The target is a bacterial protein containing a DUF1795 domain. Its binding site spans β-strands and neighboring loops, mixing aromatic side chains and prolines with charges of both signs.

Target sequence: MRSAPFLLGLALLAAPAGASEKTMPSSDPVSAAARFKGPAGWQRDAGSFGADAFVTFSSGTLRLRVQLLGGKGSRYATAKEFLASPEAKSGGKAAVGKTTTVGRRKFKVYERTSEAPTGAPGAMGPGSSDTVDERFAVVPAGKTFFVLSYSRRNEVPAEAPLDLGVWTKFLASFQPR

The starting design is a helical minibinder of 63 residues: GLSLRELARRAKEALPRVLGAPELDDGTGRRIGEMDPDKADPAELKRYAPLFEFILRKARELA

Folding the sequences together gives this model.
Amino acid sequence: MRSAPFLLGLALLAAPAGASEKTMPSSDPVSAAARFKGPAGWQRDAGSFGADAFVTFSSGTLRLRVQLLGGKGSRYATAKEFLASPEAKSGGKAAVGKTTTVGRRKFKVYERTSEAPTGAPGAMGPGSSDTVDERFAVVPAGKTFFVLSYSRRNEVPAEAPLDLGVWTKFLASFQPR
Amino acid sequence: GLSLRELARRAKEALPRVLGAPELDDGTGRRIGEMDPDKADPAELKRYAPLFEFILRKARELA
Repeated sequence: MRSAPFLLGLALLAAPAGASEKTMPSSDPVSAAARFKGPAGWQRDAGSFGADAFVTFSSGTLRLRVQLLGGKGSRYATAKEFLASPEAKSGGKAAVGKTTTVGRRKFKVYERTSEAPTGAPGAMGPGSSDTVDERFAVVPAGKTFFVLSYSRRNEVPAEAPLDLGVWTKFLASFQPR
Repeated sequence: GLSLRELARRAKEALPRVLGAPELDDGTGRRIGEMDPDKADPAELKRYAPLFEFILRKARELA
């Protein structure tokens, strides 16, 4: 009777596909908690401060950021607490904008133009603006939540409107695990 | 160690060196820049303590 030669080969082929789909991102808590794609060619940085974690994609004066907050040890235990806080209201003018799609769900987008922090390094030469155009969405995920933000530090007062194509594409890629 | 107010004061002093760094959210940086460490709510100082520690560590790395 001949043995079944393909049984060993099939087992080996199945494991790599399953493992890659279930493998947690390796190095930071945000990527462990969500899938997302940063824009091509942007610098990626990740880190944490206490229980709070972040991933930032940056290109010049542009920033896309994911913060993972909430639960014990976070500076904000809940999304409601964050939204009520001076941090979310800094500059006094966070306004509810449109809804937007994050992954396959809709969320409010908060928008503001605010003063840049005092003493900020960067493009502060002649003609530089002291303002930042910002928008963010808050995405609950059980006991934690994400703050997804997109900002530009304005280098001149009359800069063109912020290009939202990058933001929209990033939000479409974002899915909590 | 330092008291929470002294930790906050040192972090605020170091803040200009780390503003613009990709790790620090603009809203978070603005809140810390606006804070008066001597008059701030002690509960808020405690909530921000890990961020103050991060800022000091990051400032040392960039020096």

All structures and binding effects here are computed, and none has been tested by experiment. Each trial mutates the best binder so far, called the reference.

## Trial 1

Binder Gly33, in helix 2, has no steady target contact, while binder Phe54, in helix 3, rests on target Phe49. What do p.Gly33Ala and p.Phe54His do together?

They are predicted to stabilize the complex, and both are kept. His54 still meets target Phe49, and Ala33 makes no lasting contact. Alanine may steady the helix, but neither mutation can be credited alone.

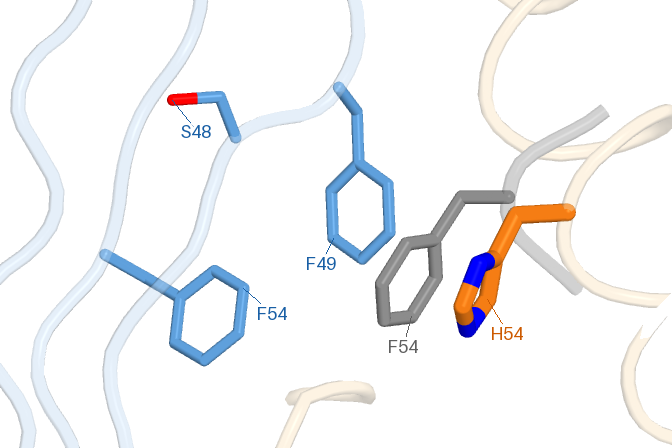
Binder p.Phe54His, with the old side chain gray, the new one orange, and target Ser48, Phe49 and Phe54 blue. In every panel, a dashed line is a polar contact in that particular model; the text goes by what most predictions agree on, which may be fewer bonds.

## Trial 2

Leu51, in binder helix 3, lies against target Phe49 and Arg75. How does p.Leu51Ser fare?

It is predicted to bind far more weakly and is discarded. No reliable bound arrangement emerges, probably because small, polar serine cannot replace leucine's hydrophobic packing.

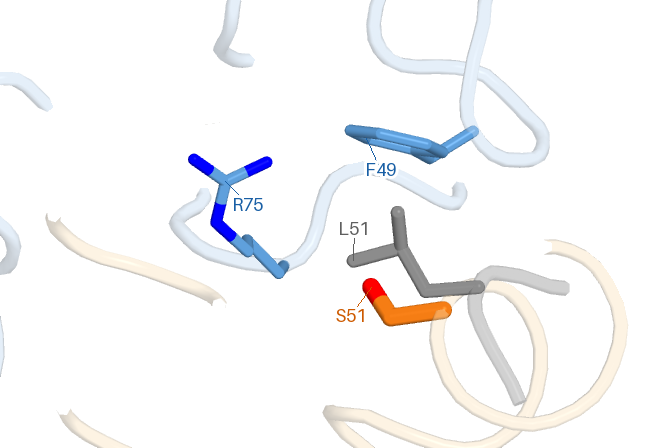
Binder p.Leu51Ser beside target Phe49 and Arg75.

## Trial 3

In binder helix 2, Gly29 grazes target Pro117, and Arg31 leans on target Pro86 and Glu87. What follows from p.Gly29Val with p.Arg31Glu?

The predicted loss is large, so the reference stays. The binder's placement becomes uncertain. Valine may crowd a tight spot, or glutamate may repel target Glu87, but the two effects cannot be separated.

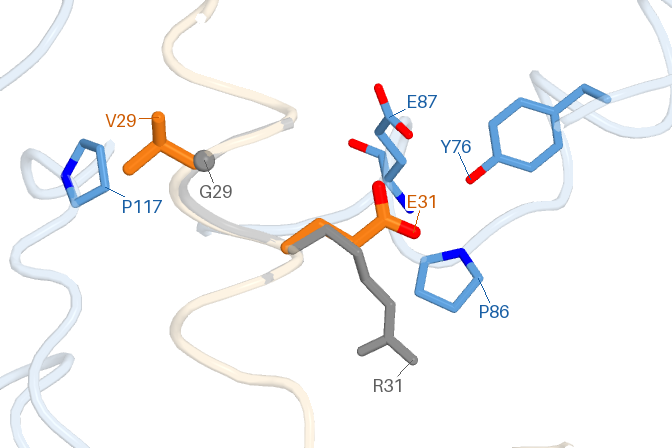
Binder p.Gly29Val and p.Arg31Glu overlaid on the reference pose, with target Tyr76, Pro86, Glu87 and Pro117.

## Trial 4

Asp25, in the binder's loop, forms a salt bridge with target Arg65 but sits near the like-charged target Glu87. What is the effect of p.Asp25Leu?

Predicted binding is about the same, and the mutation is not kept. Leucine instead contacts target Arg63, Val132 and Arg153, so new packing may offset the lost bridge.

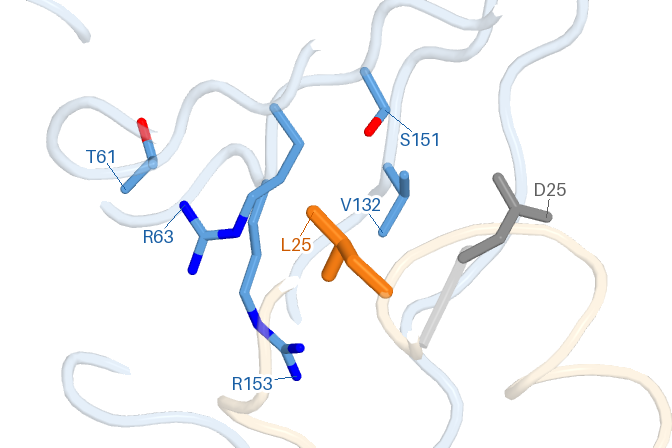
Binder p.Asp25Leu, with the old binder overlaid on the new pose, near target Arg63, Val132 and Arg153.

## Trial 5

Binder Arg31 lies against target Pro86 and Glu87. What happens when p.Arg31Pro puts a proline into helix 2?

The variant is predicted to bind far more tightly and becomes the reference. Pro31 touches the same two residues, while binder Asp25 gains a salt bridge to target Arg63. Proline restricts the backbone and may hold this segment in a shape that suits the site.

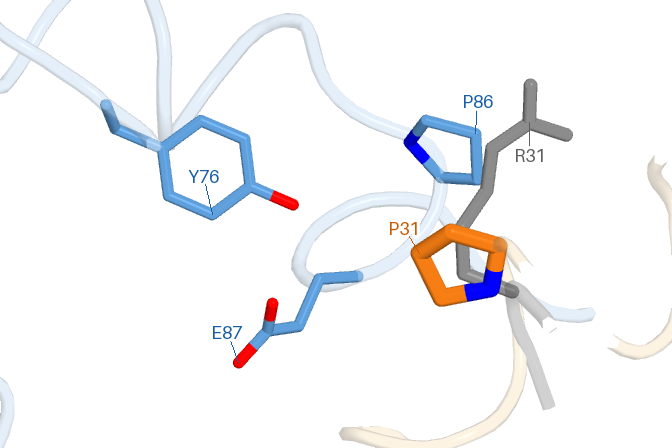
Binder p.Arg31Pro with target Tyr76, Pro86 and Glu87.

## Trial 6

Tyr48, in binder helix 3, nestles against target Arg75 and Tyr76 and hydrogen-bonds to the latter. What does p.Tyr48Met do?

It is predicted to destabilize the complex greatly and is dropped. The binder has no dependable placement. Methionine is hydrophobic but lacks the flat ring and hydroxyl that this patch appears to favor.

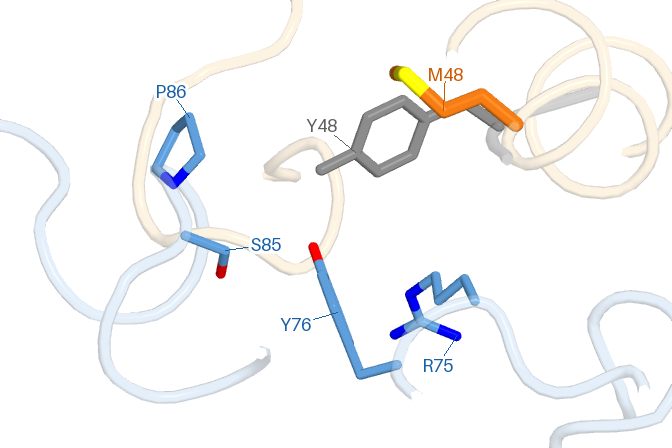
Binder p.Tyr48Met overlaid on the reference pose, near target Arg75 and Tyr76.

## Trial 7

How does p.Tyr48Asn fare, offering a polar amide where the same tyrosine meets target Arg75 and Tyr76?

This too brings a large predicted loss, so Tyr48 stays. Again the bound arrangement is unresolved. Asparagine can hydrogen-bond but is short, and both replacements suggest that tyrosine's combination of reach, ring and hydroxyl matters.

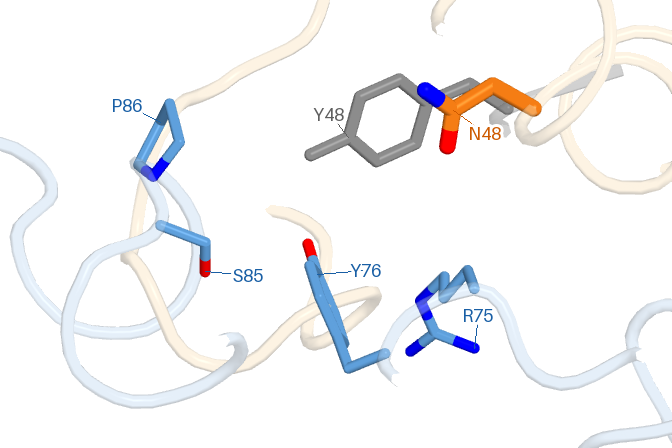
Binder p.Tyr48Asn overlaid on the reference pose, near target Arg75, Tyr76, Ser85 and Pro86.

## Trial 8

Arg30, in binder helix 2, touches target Ser90. What comes of p.Arg30Ile?

Predicted binding hardly changes, and arginine is retained. Isoleucine also reaches target Ser90, which suggests that this contact does not need a positive charge.

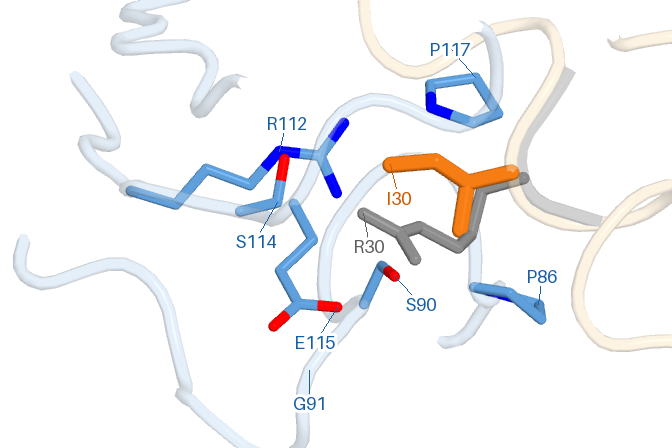
Binder p.Arg30Ile with target Pro86, Ser90, Arg112 and Ser114.

## Trial 9

Asp26, in binder helix 2, makes a salt bridge to target Arg65 and a hydrogen bond to target Ser149. How does p.Asp26Pro compare?

It is predicted to bind about as tightly, leaving the reference unchanged. Proline settles against target Val132, and binder Ala21 gains a backbone hydrogen bond to target Arg63. These may compensate for the lost polar contacts.

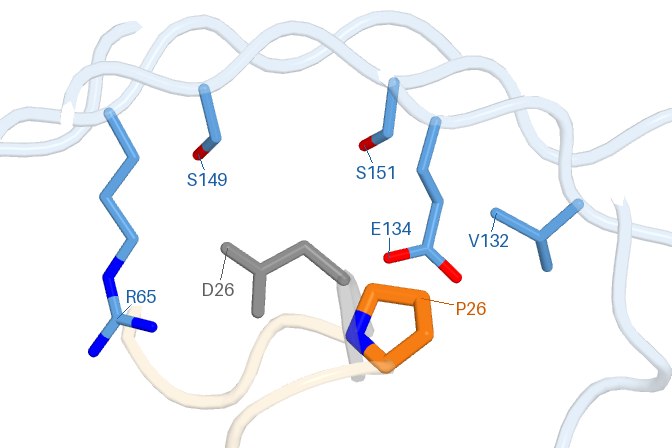
Binder p.Asp26Pro with target Arg65, Val132 and Ser149.

## Trial 10

Leu19, in binder helix 1, covers target Pro117, and a backbone hydrogen bond links it to target Arg153. What does p.Leu19Glu bring?

A large predicted loss rules it out. The variant cannot be placed with confidence, plausibly because a charged carboxylate is a poor partner for the nonpolar proline ring.

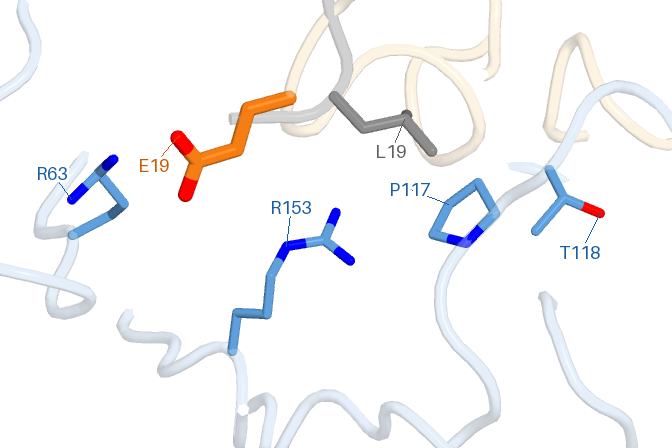
Binder p.Leu19Glu overlaid on the reference pose, near target Pro117 and Arg153.

## Trial 11

Binder Pro16, in helix 1, touches target Gly119, while binder Tyr48 engages target Arg75 and Tyr76. What results from p.Pro16Leu plus p.Tyr48Lys?

The variant is predicted to bind much more weakly and is set aside. No trustworthy pose is found. Losing tyrosine could explain this, especially with lysine's positive charge near target Arg75, so the effect of Leu16 remains unknown.

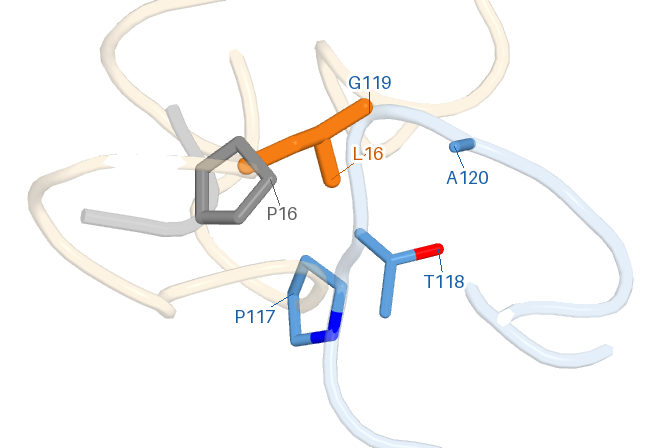
Binder p.Pro16Leu overlaid on the reference pose, near target Pro117, Thr118 and Gly119.

## Trial 12

Pro22, in the binder's loop, contacts target Thr56 and Arg63, and Pro50, in binder helix 3, contacts target Phe49 and Gly50. How do p.Pro22Gln and p.Pro50Asn fare together?

They are predicted to destabilize the complex severely, and both prolines stay. The binding arrangement becomes unclear. Flexible polar residues may sacrifice both packing and backbone restraint, though either mutation could be responsible.

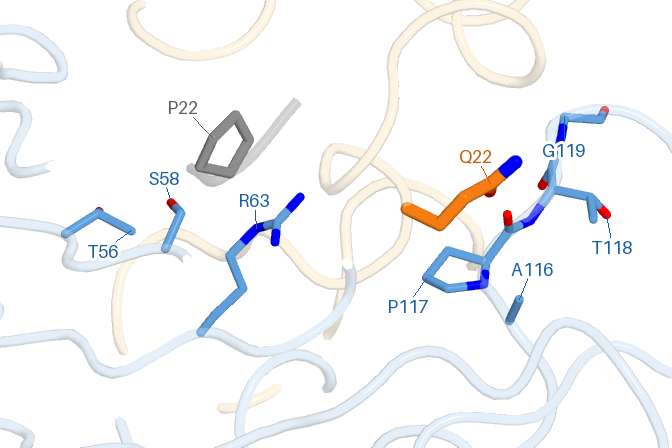
Binder p.Pro22Gln overlaid on the reference pose, near target Thr56, Ser58 and Arg63.

## Trial 13

Glu34, in binder helix 2, only brushes target Pro86, Ser90 and Gly91. What happens when p.Glu34Gln removes its charge?

There is a predicted gain, and the mutation is carried forward. Gln34 merely skims target Pro86. Elsewhere, binder Leu24 meets target Phe49, and binder Asp25 switches its salt bridge from target Arg63 to Arg65. Glutamine's own contacts do not explain the gain.

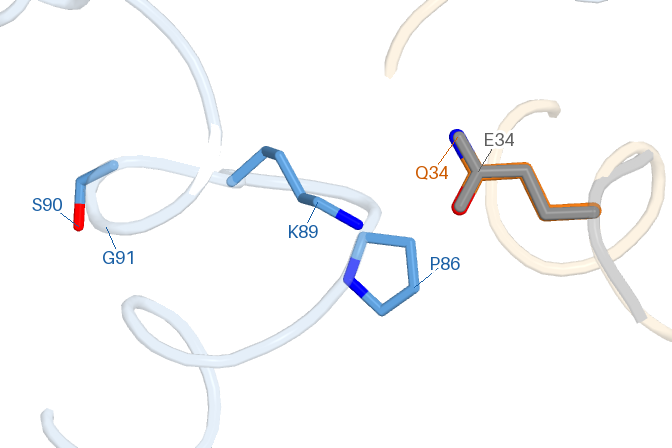
Binder p.Glu34Gln with target Pro86, Lys89, Ser90 and Gly91.

## Trial 14

Binder Pro31 rests on target Pro86 and Glu87. What does the reversal p.Pro31Arg do now that binder Gln34 is present?

The predicted loss is large, so proline remains. Arginine keeps the contact with target Pro86 but not Glu87, and binder Leu24 leaves target Phe49. This supports the inference that proline organizes the surrounding interface.

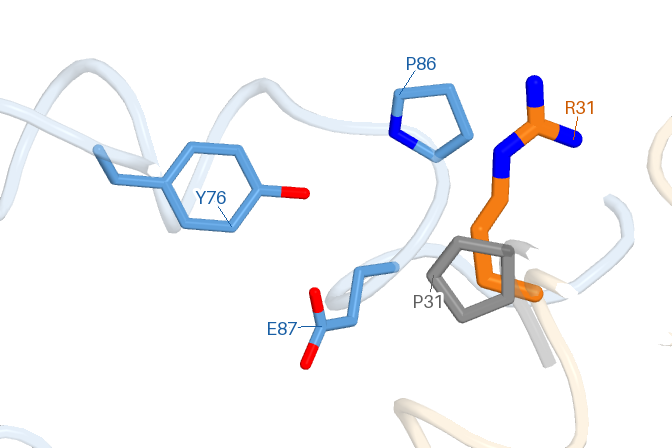
Binder p.Pro31Arg with target Tyr76, Pro86 and Glu87.

## Trial 15

Binder Gln34 makes only glancing contact with target Pro86. What is the effect of p.Gln34Ile?

The prediction is essentially neutral, and glutamine stays. Isoleucine sits more fully against target Pro86, but binder Asp25 loses its salt bridge to target Arg65, perhaps canceling any benefit.

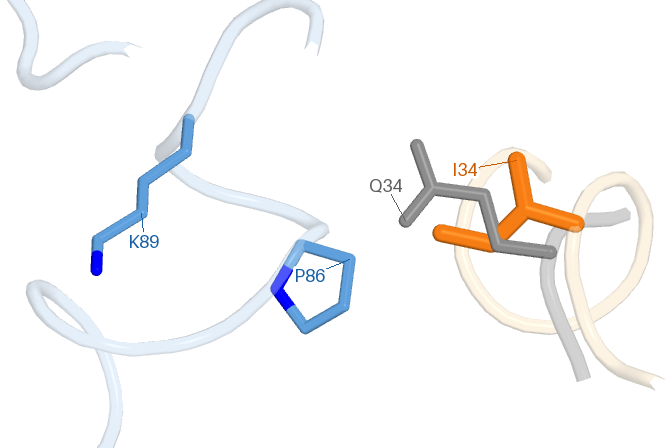
Binder p.Gln34Ile with target Pro86 and Lys89.

## Trial 16

Leu56, in binder helix 3, has no persistent contact with the target. What does p.Leu56Ala do?

The variant is predicted to bind more tightly and becomes the reference. Ala56 also stays clear of the target. Binder Glu23 gains contact with target Asp45, and binder Thr28 trades a hydrogen bond to target Glu87 for packing against target Phe49. Altered packing within the binder may be responsible, but no direct contact explains the gain.

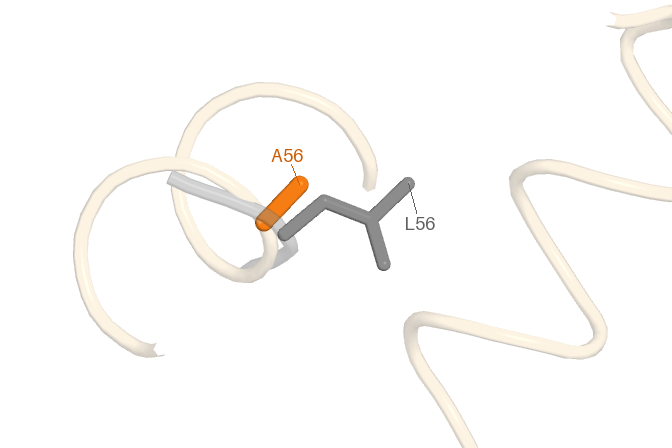
Binder p.Leu56Ala, with no target residue close enough to be drawn.

## What the target wants

The best design carries p.Arg31Pro, p.Gly33Ala, p.Glu34Gln, p.Phe54His and p.Leu56Ala. Its interface is modeled with confidence, and it is predicted to bind far more tightly than the starting design.

Final sequence: GLSLRELARRAKEALPRVLGAPELDDGTGRPIAQMDPDKADPAELKRYAPLFEHIARKARELA

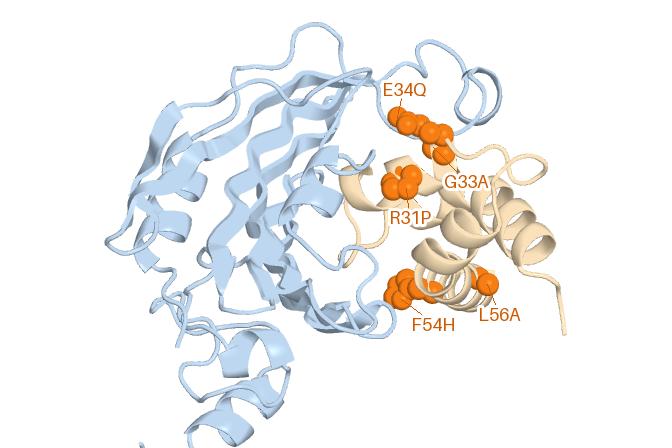
The final complex, with the target pale blue, the binder pale orange, and side chains that differ from the start as orange spheres.

The predictions favor a binder with tyrosine at 48 against target Arg75 and Tyr76, and proline at 31 against target Pro86 and Glu87. They also favor hydrophobic side chains such as leucine at binder position 51, against target Phe49, and at 19, against target Pro117. The binder's loop adds backbone hydrogen bonds to target Thr56 and Arg63. An uncharged residue at binder position 34 and alanine at 56 are preferred too, while positions 25, 26 and 30 each tolerate the nonpolar replacement tried.

The predictions argue against replacing binder Tyr48, restoring Arg31, or putting serine at 51 or glutamate at 19. Binder Pro16, Pro22, Gly29 and Pro50 change only within unfavorable pairs of mutations, so keeping them is prudent, although their individual importance is unresolved.